# A nanobody against a helix-turn-helix protein, swap by swap

The surface covered by this nanobody spanned helices and adjoining loops, with hydrophobic leucine and methionine side chains set among charged ones. It belonged to the helix-turn-helix DNA binding domain protein from Stormageddonvirus.

Target sequence: MTTTTEPKKPPRFATGALVAHNLRRLRTETGMSQKDFSDLCHASGLAWSPARMSNAETNAVPVNAIHELVALRDLLSKLLDRHVSLDEFFEPVPDGEPDLA

Starting nanobody: QVQLQESGGGLVQAGGSLRLSCAASERNSRIVAYGWFRQGPGKEREFAAAILWYGGKTYYADSVKGRFTISRDNDKNTVYLQMNSLKPDDTAVYYCAAGGVEALSNYDRESKYDYWGQGTQVTVSS

Here is the predicted structure of the unmutated complex.
Amino acid sequence: MTTTTEPKKPPRFATGALVAHNLRRLRTETGMSQKDFSDLCHASGLAWSPARMSNAETNAVPVNAIHELVALRDLLSKLLDRHVSLDEFFEPVPDGEPDLA
Amino acid sequence: QVQLQESGGGLVQAGGSLRLSCAASERNSRIVAYGWFRQGPGKEREFAAAILWYGGKTYYADSVKGRFTISRDNDKNTVYLQMNSLKPDDTAVYYCAAGGVEALSNYDRESKYDYWGQGTQVTVSS
């Protein structure tokens, strides 16, 4: 016997756009420019150029590997001096906020 | 090649104040933590204070907490150490240090800082 579920309302943003939006939000919270942040990513073993960072934040080239999300999360946690959960990359964009990605 | 230059040291009476400055020769995006370490006569160098550059969070050794304040001026690439209520035991050479991500989690470990100034002498008389 199956439980009937109503179709979910499509999310305001697709999953890739949510990751892009939340990455930009978290980087902006650090106060670092895309260039400075990408340089620090290099020092931490994530070889992202400023262009790759921009493309990730606009969802032009989505974050395409789990190990990249983990590396970004770990770096963000250190920079923000708090636990950053991987779930924060998928947080819904609050109503009324523009899509920055 | 960031170069760090401390200034502001000198002779002060107990109970007095001094402000140390640490000017960085350039902004390096890989530097995200600055610290002050000190070495008193016949002692090993010890942690005094640290600041995370982008977030501004500060940390202090118990021996200076409440008396010292670390701060930064982003426009001048300069870190400050305001030292109040100075005691003779605060007499030391004070070193500015800068480090990358490894220093973020280990701000009190001198081995995790990559760049060091030459130090400035602080002498607190009775």

However plausible, all structures and binding effects here were computed rather than measured. Numbering is sequential along each chain and follows no antibody scheme.

All three of the nanobody's binding loops met the target at the start. In CDR1, S29 touched target D36 and D39, R30 lay against target A43, and V32 against target L40. In CDR2, Y54 covered target M32, while K57 and Y59 reached target D81. In CDR3, V101 met target L40, and L104 met target K78 and L79. Each mutant was made from, and compared with, the best design so far, called the baseline.

## CDR2 and the target loop around D81

The first mutant, K57N, replaced a lysine that lay against target D81 and formed a salt bridge with it. Incorporating the swap was predicted to leave affinity about the same, and the baseline stayed. Asparagine only grazed D81. The bridge may have been worth little, as is common when charges are exposed to water.

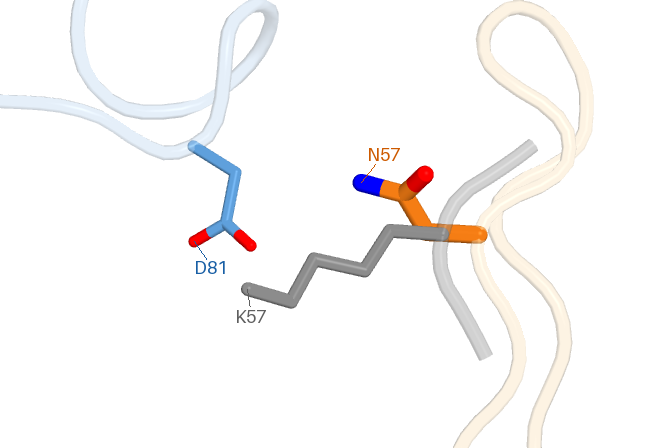
The K57N swap beside target D81, with the old side chain gray, the new one orange and the target blue. In every panel, a dashed line is a polar contact in that particular model; only those that persist from model to model count as bonds in the text.

L52K replaced a leucine that only brushed target K78 and D81. This mutant showed a computed gain in affinity and became the baseline. K52 formed a salt bridge with target D81 and a hydrogen bond to the backbone of target K78, while binder E102 gained a salt bridge with K78. Lysine's long, charged side chain probably reached polar partners that leucine could not use.

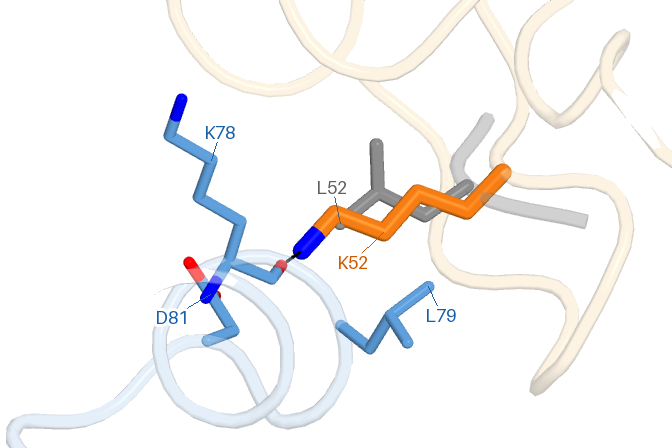
L52K with target K78, L79 and D81.

G55F/L104A changed a glycine with no lasting target contact and a leucine resting on target K78 and L79. The pair rendered the binder more potent in the prediction, and both swaps were kept. F55 lay against target L80 and made a backbone-to-backbone hydrogen bond with target T30, while A104 scarcely reached target K78. Binder V32, Y54 and Y59 gained packing against target L79, G31 and D81, respectively. Burial of the new ring may have helped, but neither swap was tested alone.

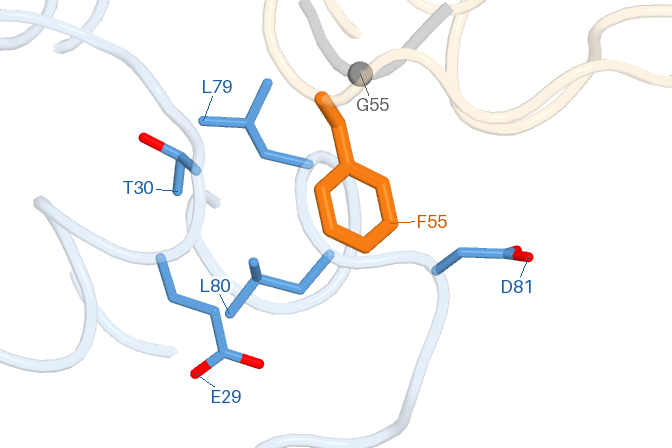
G55F with target E29, T30, L79, L80 and D81.

## CDR1, binder Y54 and the target stretch from G31 to A43

N28T altered a CDR1 residue that made no persistent contact. Incorporating it left predicted affinity essentially unchanged, and it was not kept. Threonine found no partner either. Binder S29 lost its hydrogen bond to target D39, apparently at little cost.

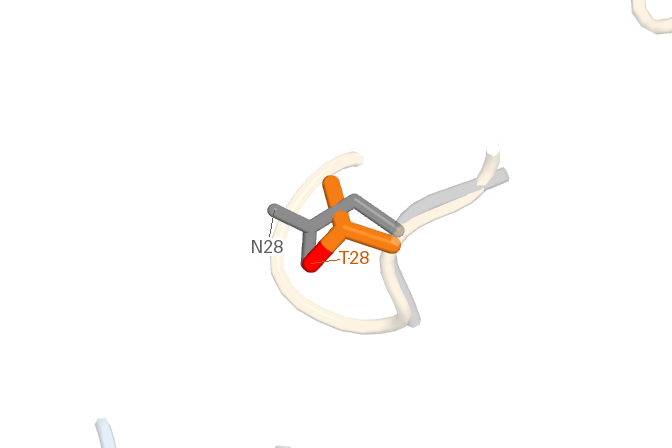
N28T, with no target residue near enough to be drawn.

R30F/V32F replaced an arginine that touched target L40 and A43 and hydrogen-bonded to the D39 backbone, along with a valine that touched target L40 and L79. The mutant showed a large computed loss in affinity and was dropped. It could not be placed reliably on the target, so there were no new contacts to read. Two rings may have crowded the surface around L40, though either swap could have been responsible.

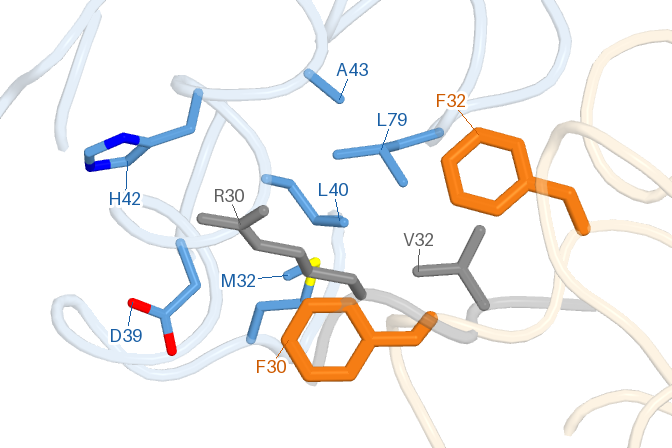
R30F/V32F with target M32, D39, L40, H42, A43 and L79.

Y54T removed a tyrosine that covered target G31, M32 and D36 and hydrogen-bonded to D36. It was predicted to render the binder far less potent than the baseline, and was discarded. No dependable binding arrangement emerged. Threonine retained a hydroxyl but was probably too short to span the same patch.

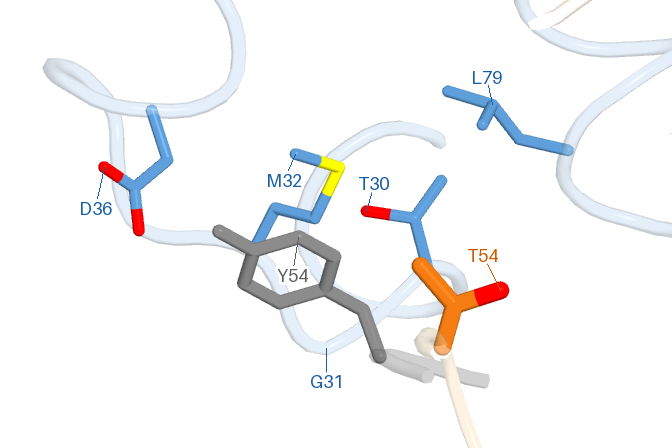
Y54T with target T30, G31, M32, D36 and L79.

Y54D exchanged the same tyrosine, with the same contacts, for aspartate. Incorporating it sharply reduced predicted affinity, so Y54 stayed. The complex was again uncertain. Repulsion from target D36 may have contributed, but loss of the broad aromatic ring was the simpler explanation for both mutants.

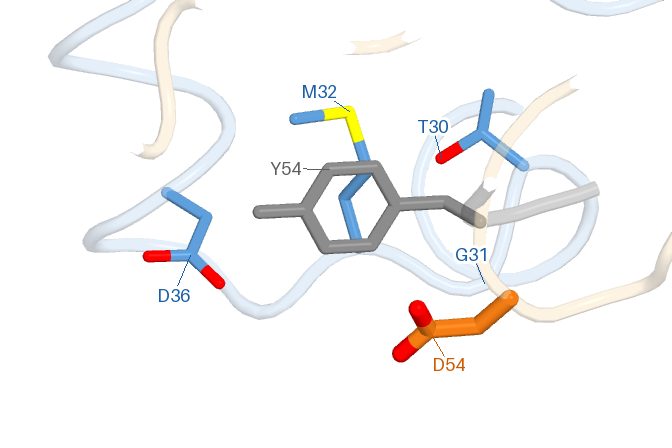
Y54D laid onto the baseline's pose, with target T30, G31, M32 and D36.

## CDR2 and CDR3 beside target T30 and K78 to D81

F55T/R109T replaced the phenylalanine that met target L80 and the T30 backbone, plus a CDR3 arginine with no stable contact. The mutant showed no clear change in computed affinity and was not adopted. T55 rested against target T30, T109 found no partner, and binder Y59 lost its packing against target D81. Threonine's contact may have partly replaced those of phenylalanine.

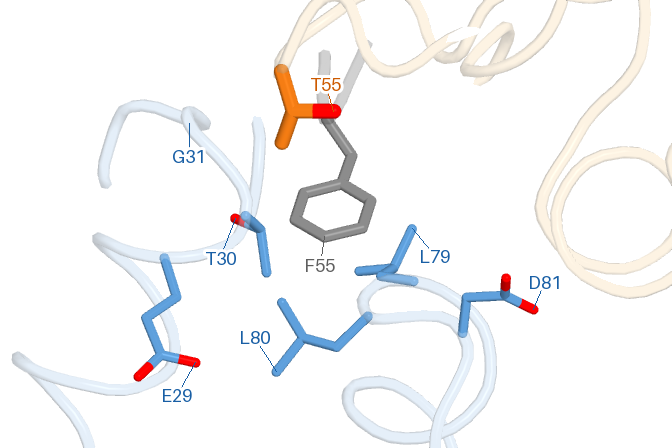
F55T with target E29, T30, G31, L79, L80 and D81.

F55L/E102P changed that phenylalanine again, along with the glutamate that formed a salt bridge with target K78. The pair was predicted to make the binder less potent and was set aside. L55 lay against target T30, and P102 hardly reached K78. Binder A104 gained contact with target D81, while binder Y59 and S105 lost packing against D81 and K78, respectively. The missing bridge or proline's constraint on CDR3 could explain the loss, although leucine could not be excluded.

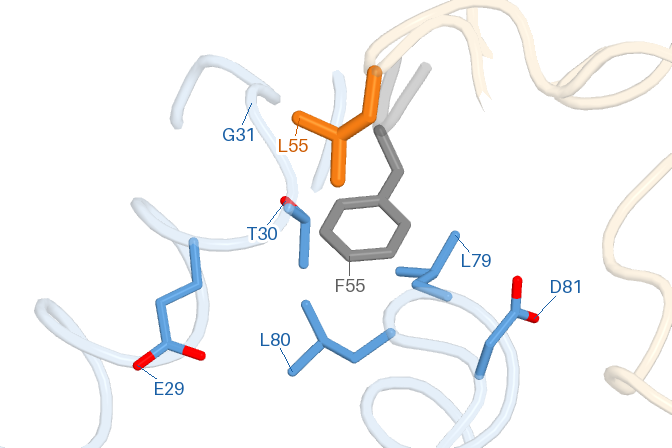
F55L with target E29, T30, G31, L79, L80 and D81.

F55T then came alone, removing the ring that rested on target L80. Incorporating it left modelled affinity about level, and F55 stayed. T55 again touched target T30. Binder K52 moved its hydrogen bond from the backbone of target K78 to that of L79, binder V101 gained contact with L79, and binder K57 lost its bridge to target D81. The interface seemed able to adjust to threonine here.

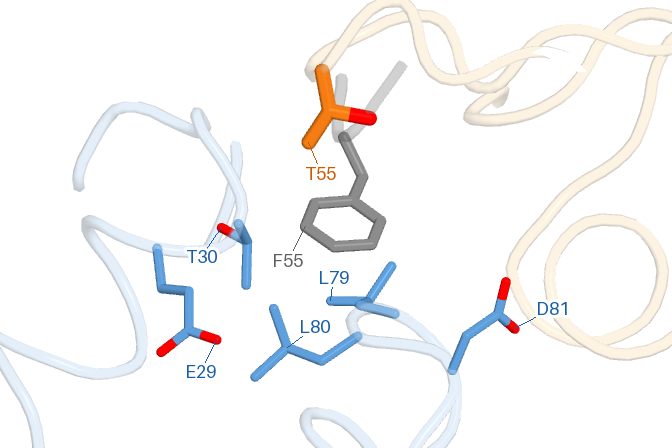
F55T with target E29, T30, L79, L80 and D81.

A104Y replaced an alanine that just skimmed target K78. This mutant showed a large predicted loss in affinity and was rejected. It had no trustworthy position on the target. Since the starting design had accommodated leucine here, tyrosine's longer, rigid side chain probably exceeded the available room.

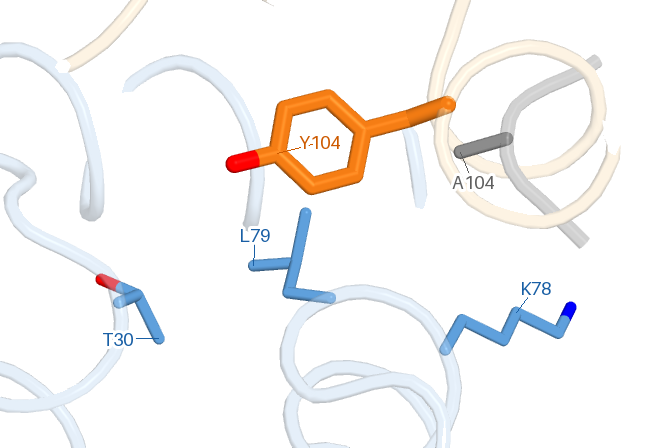
A104Y with target T30, K78 and L79.

K57S revisited the lysine that formed a salt bridge with target D81. The swap was predicted to render the binder more potent, and it entered the baseline. S57 hydrogen-bonded to D81, binder F55 gained contact with D81, and binder K52 added a hydrogen bond to the target L80 backbone. Binder Y59 and S105 lost packing against target D81 and K78, respectively. Asparagine had brought no gain in the starting design, so serine's small size and hydroxyl, among these newer neighbours, probably mattered more than simply removing the charge.

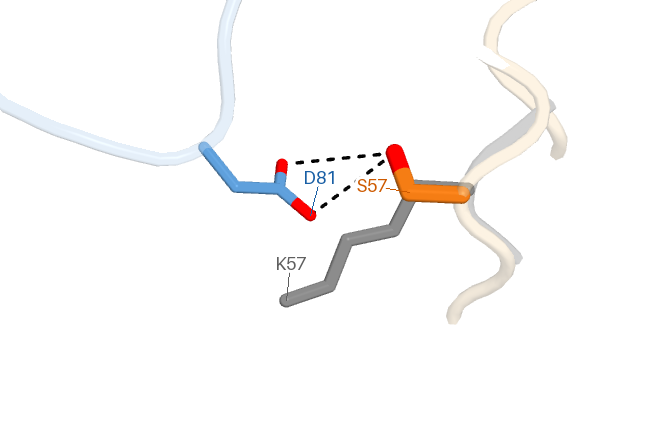
K57S with target D81.

R30S/K52H/F55Y/S57V changed four contacting residues. R30 had touched target A43, K52 had bonded to target K78, L80 and D81, F55 had covered target T30, L80 and D81, and S57 had hydrogen-bonded to D81. Incorporating the set greatly reduced predicted affinity, and none of it was kept. No reliable complex was obtained. Disruption of the network around D81 was a plausible cause, but no single swap could be blamed.

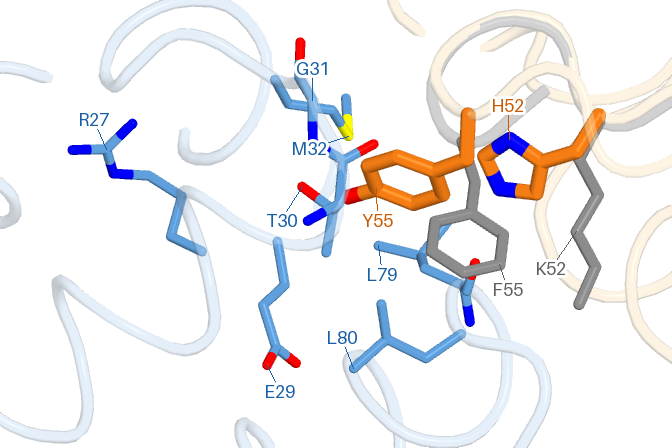
F55Y and K52H laid onto the baseline's pose, with target R27, E29 to M32, L79 and L80.

Y59F removed the hydroxyl from a tyrosine that hydrogen-bonded to target D81. The mutant showed about the same computed affinity, leaving the baseline in place. F59 made only glancing contact with D81. The bond was perhaps dispensable because binder K52 and S57 already engaged that aspartate.

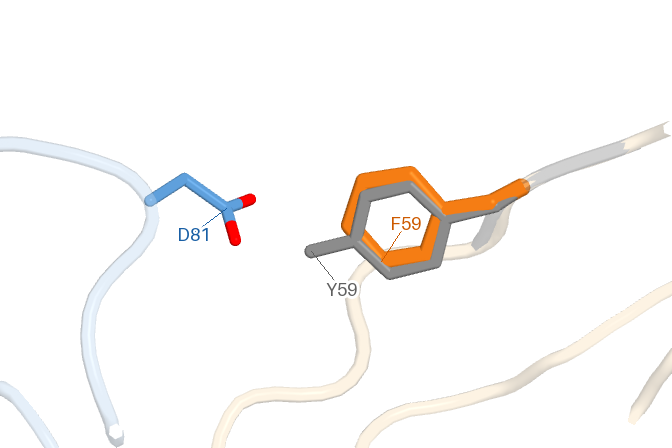
Y59F with target D81.

K112Q changed a CDR3 lysine with no sustained target contact. It left the binder about equally potent in the prediction and was not adopted. Q112 also lacked a partner, which probably explained the result, although binder K52 gained contact with target L79.

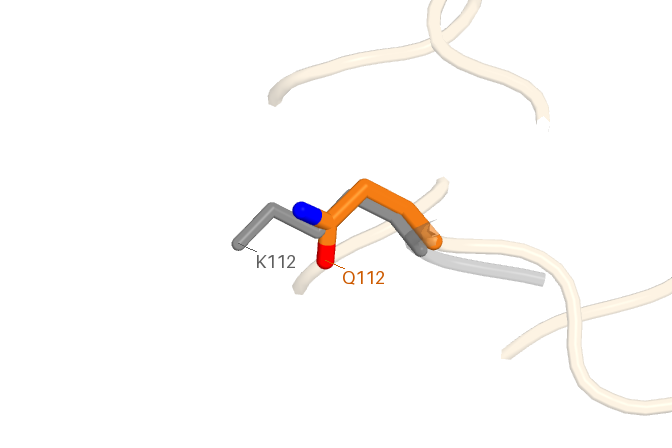
K112Q, with no target residue close enough to be shown.

F55S replaced the phenylalanine that covered target T30, L80 and D81 and shared a backbone hydrogen bond with T30. Incorporating it reduced predicted affinity, so F55 remained. Serine only brushed T30. Binder K52 traded its bond to the target K78 backbone for one to L79, and binder S105 regained contact with K78. Threonine had been tolerated in an earlier baseline, suggesting that serine offered too little packing surface.

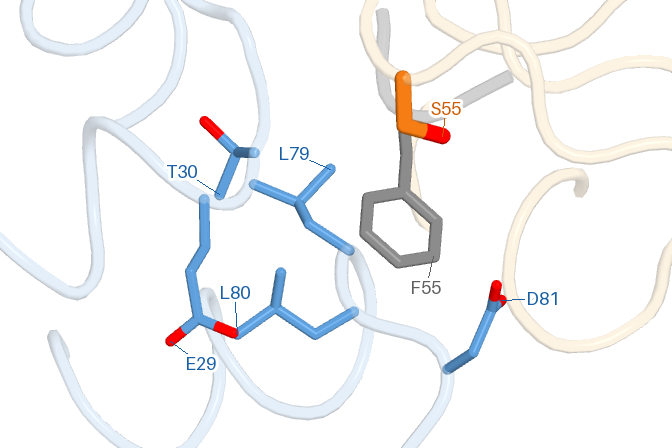
F55S with target E29, T30, L79, L80 and D81.

## Across the interface, from target L40 to D81

V32T/Y59L replaced the valine against target L40 and L79 and the tyrosine bonded to target D81. The mutant showed a computed loss in affinity and was dropped. T32 still touched both leucines, while L59 had no lasting contact. Because Y59F had been tolerated, the lost hydrogen bond was an unlikely sole cause. A polar group between leucines, or loss of the ring at binder position 59, seemed likelier.

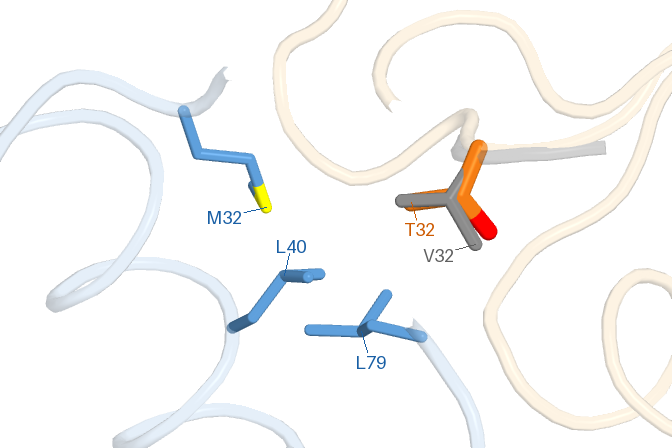
V32T with target M32, L40 and L79.

F55T/S57K/G100I/A104S changed the ring over target T30, L80 and D81, the serine bonded to D81, a glycine without steady contacts, and the alanine near target K78. Together the swaps were predicted to render the binder less potent, and they were discarded. T55 only skimmed target E29 to G31, and K57 and I100 found no partners. S104 bonded to the K78 backbone, and binder V101 and S105 gained contacts. However, binder V32 left target L40, and binder K52 lost its bonds to the target backbone. A loosened CDR2 may have outweighed the additions in CDR3.

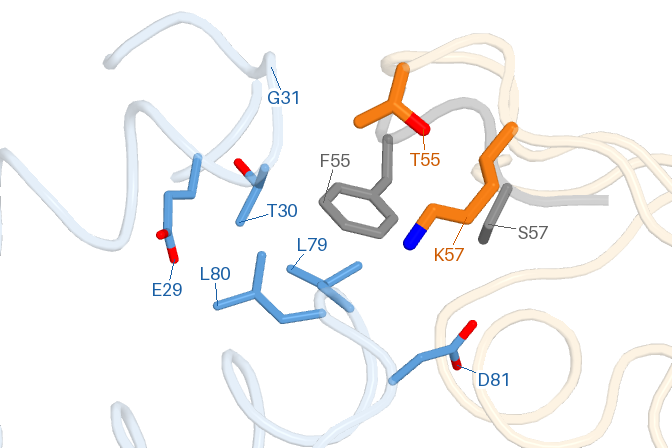
F55T and S57K with target E29, T30, G31, L79, L80 and D81.

R30I/A33L/Y59F/K112Q replaced the arginine on target A43, the tyrosine bonded to target D81, and two residues without stable contacts. Incorporating the set boosted predicted affinity, and it became the baseline. I30 touched both target L40 and A43, F59 grazed D81, and L33 and Q112 had no steady partners. Binder S29 gained packing against target D39, while binder Y54 lost its hydrogen bond to target D36. Y59F and K112Q had each been neutral alone, pointing toward hydrophobic packing by I30 or an indirect effect of L33, though neither was isolated.

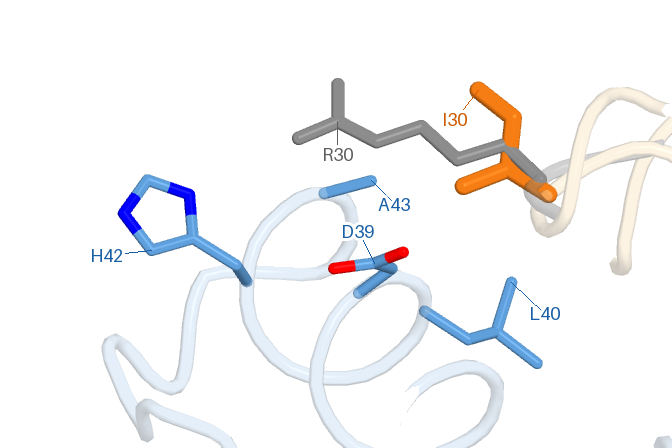
R30I with target D39, L40, H42 and A43.

## The whole interface

That mutant was the best overall, carrying R30I/A33L/L52K/G55F/K57S/Y59F/L104A/K112Q. It was predicted to bind far better than the starting nanobody, with a confidently modelled interface.

Final nanobody: QVQLQESGGGLVQAGGSLRLSCAASERNSIIVLYGWFRQGPGKEREFAAAIKWYFGSTFYADSVKGRFTISRDNDKNTVYLQMNSLKPDDTAVYYCAAGGVEAASNYDRESQYDYWGQGTQVTVSS

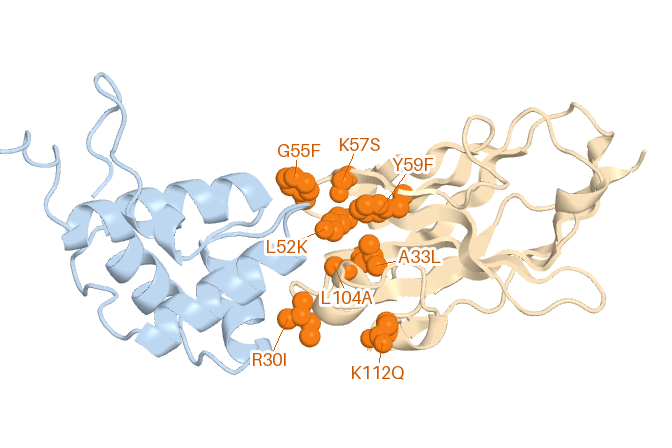
The whole final complex, with the target pale blue, the binder pale orange and side chains that differ from the start as orange spheres.

Around target D81, the predictions favored well-placed polar groups: lysine at binder position 52, reaching both the aspartate and nearby backbone, and a small serine at 57. Over target L40 and its neighbours, they favored aliphatic binder residues, namely I30, V32 and the never-varied V101, with binder S29 meeting target D36 and D39 alongside. Binder Y54 covered target G31, M32 and D36, and its ring appeared more important than its hydrogen bond. Binder position 55 seemed to need enough side chain to rest against target T30, with phenylalanine retained and threonine tolerated in one baseline.

The predictions argued against short polar residues at binder position 54, serine at 55 and tyrosine at 104. With less certainty about the individual swaps, they also disfavored paired phenylalanines at 30 and 32, and combinations that put threonine at 32, histidine at 52 or proline at 102.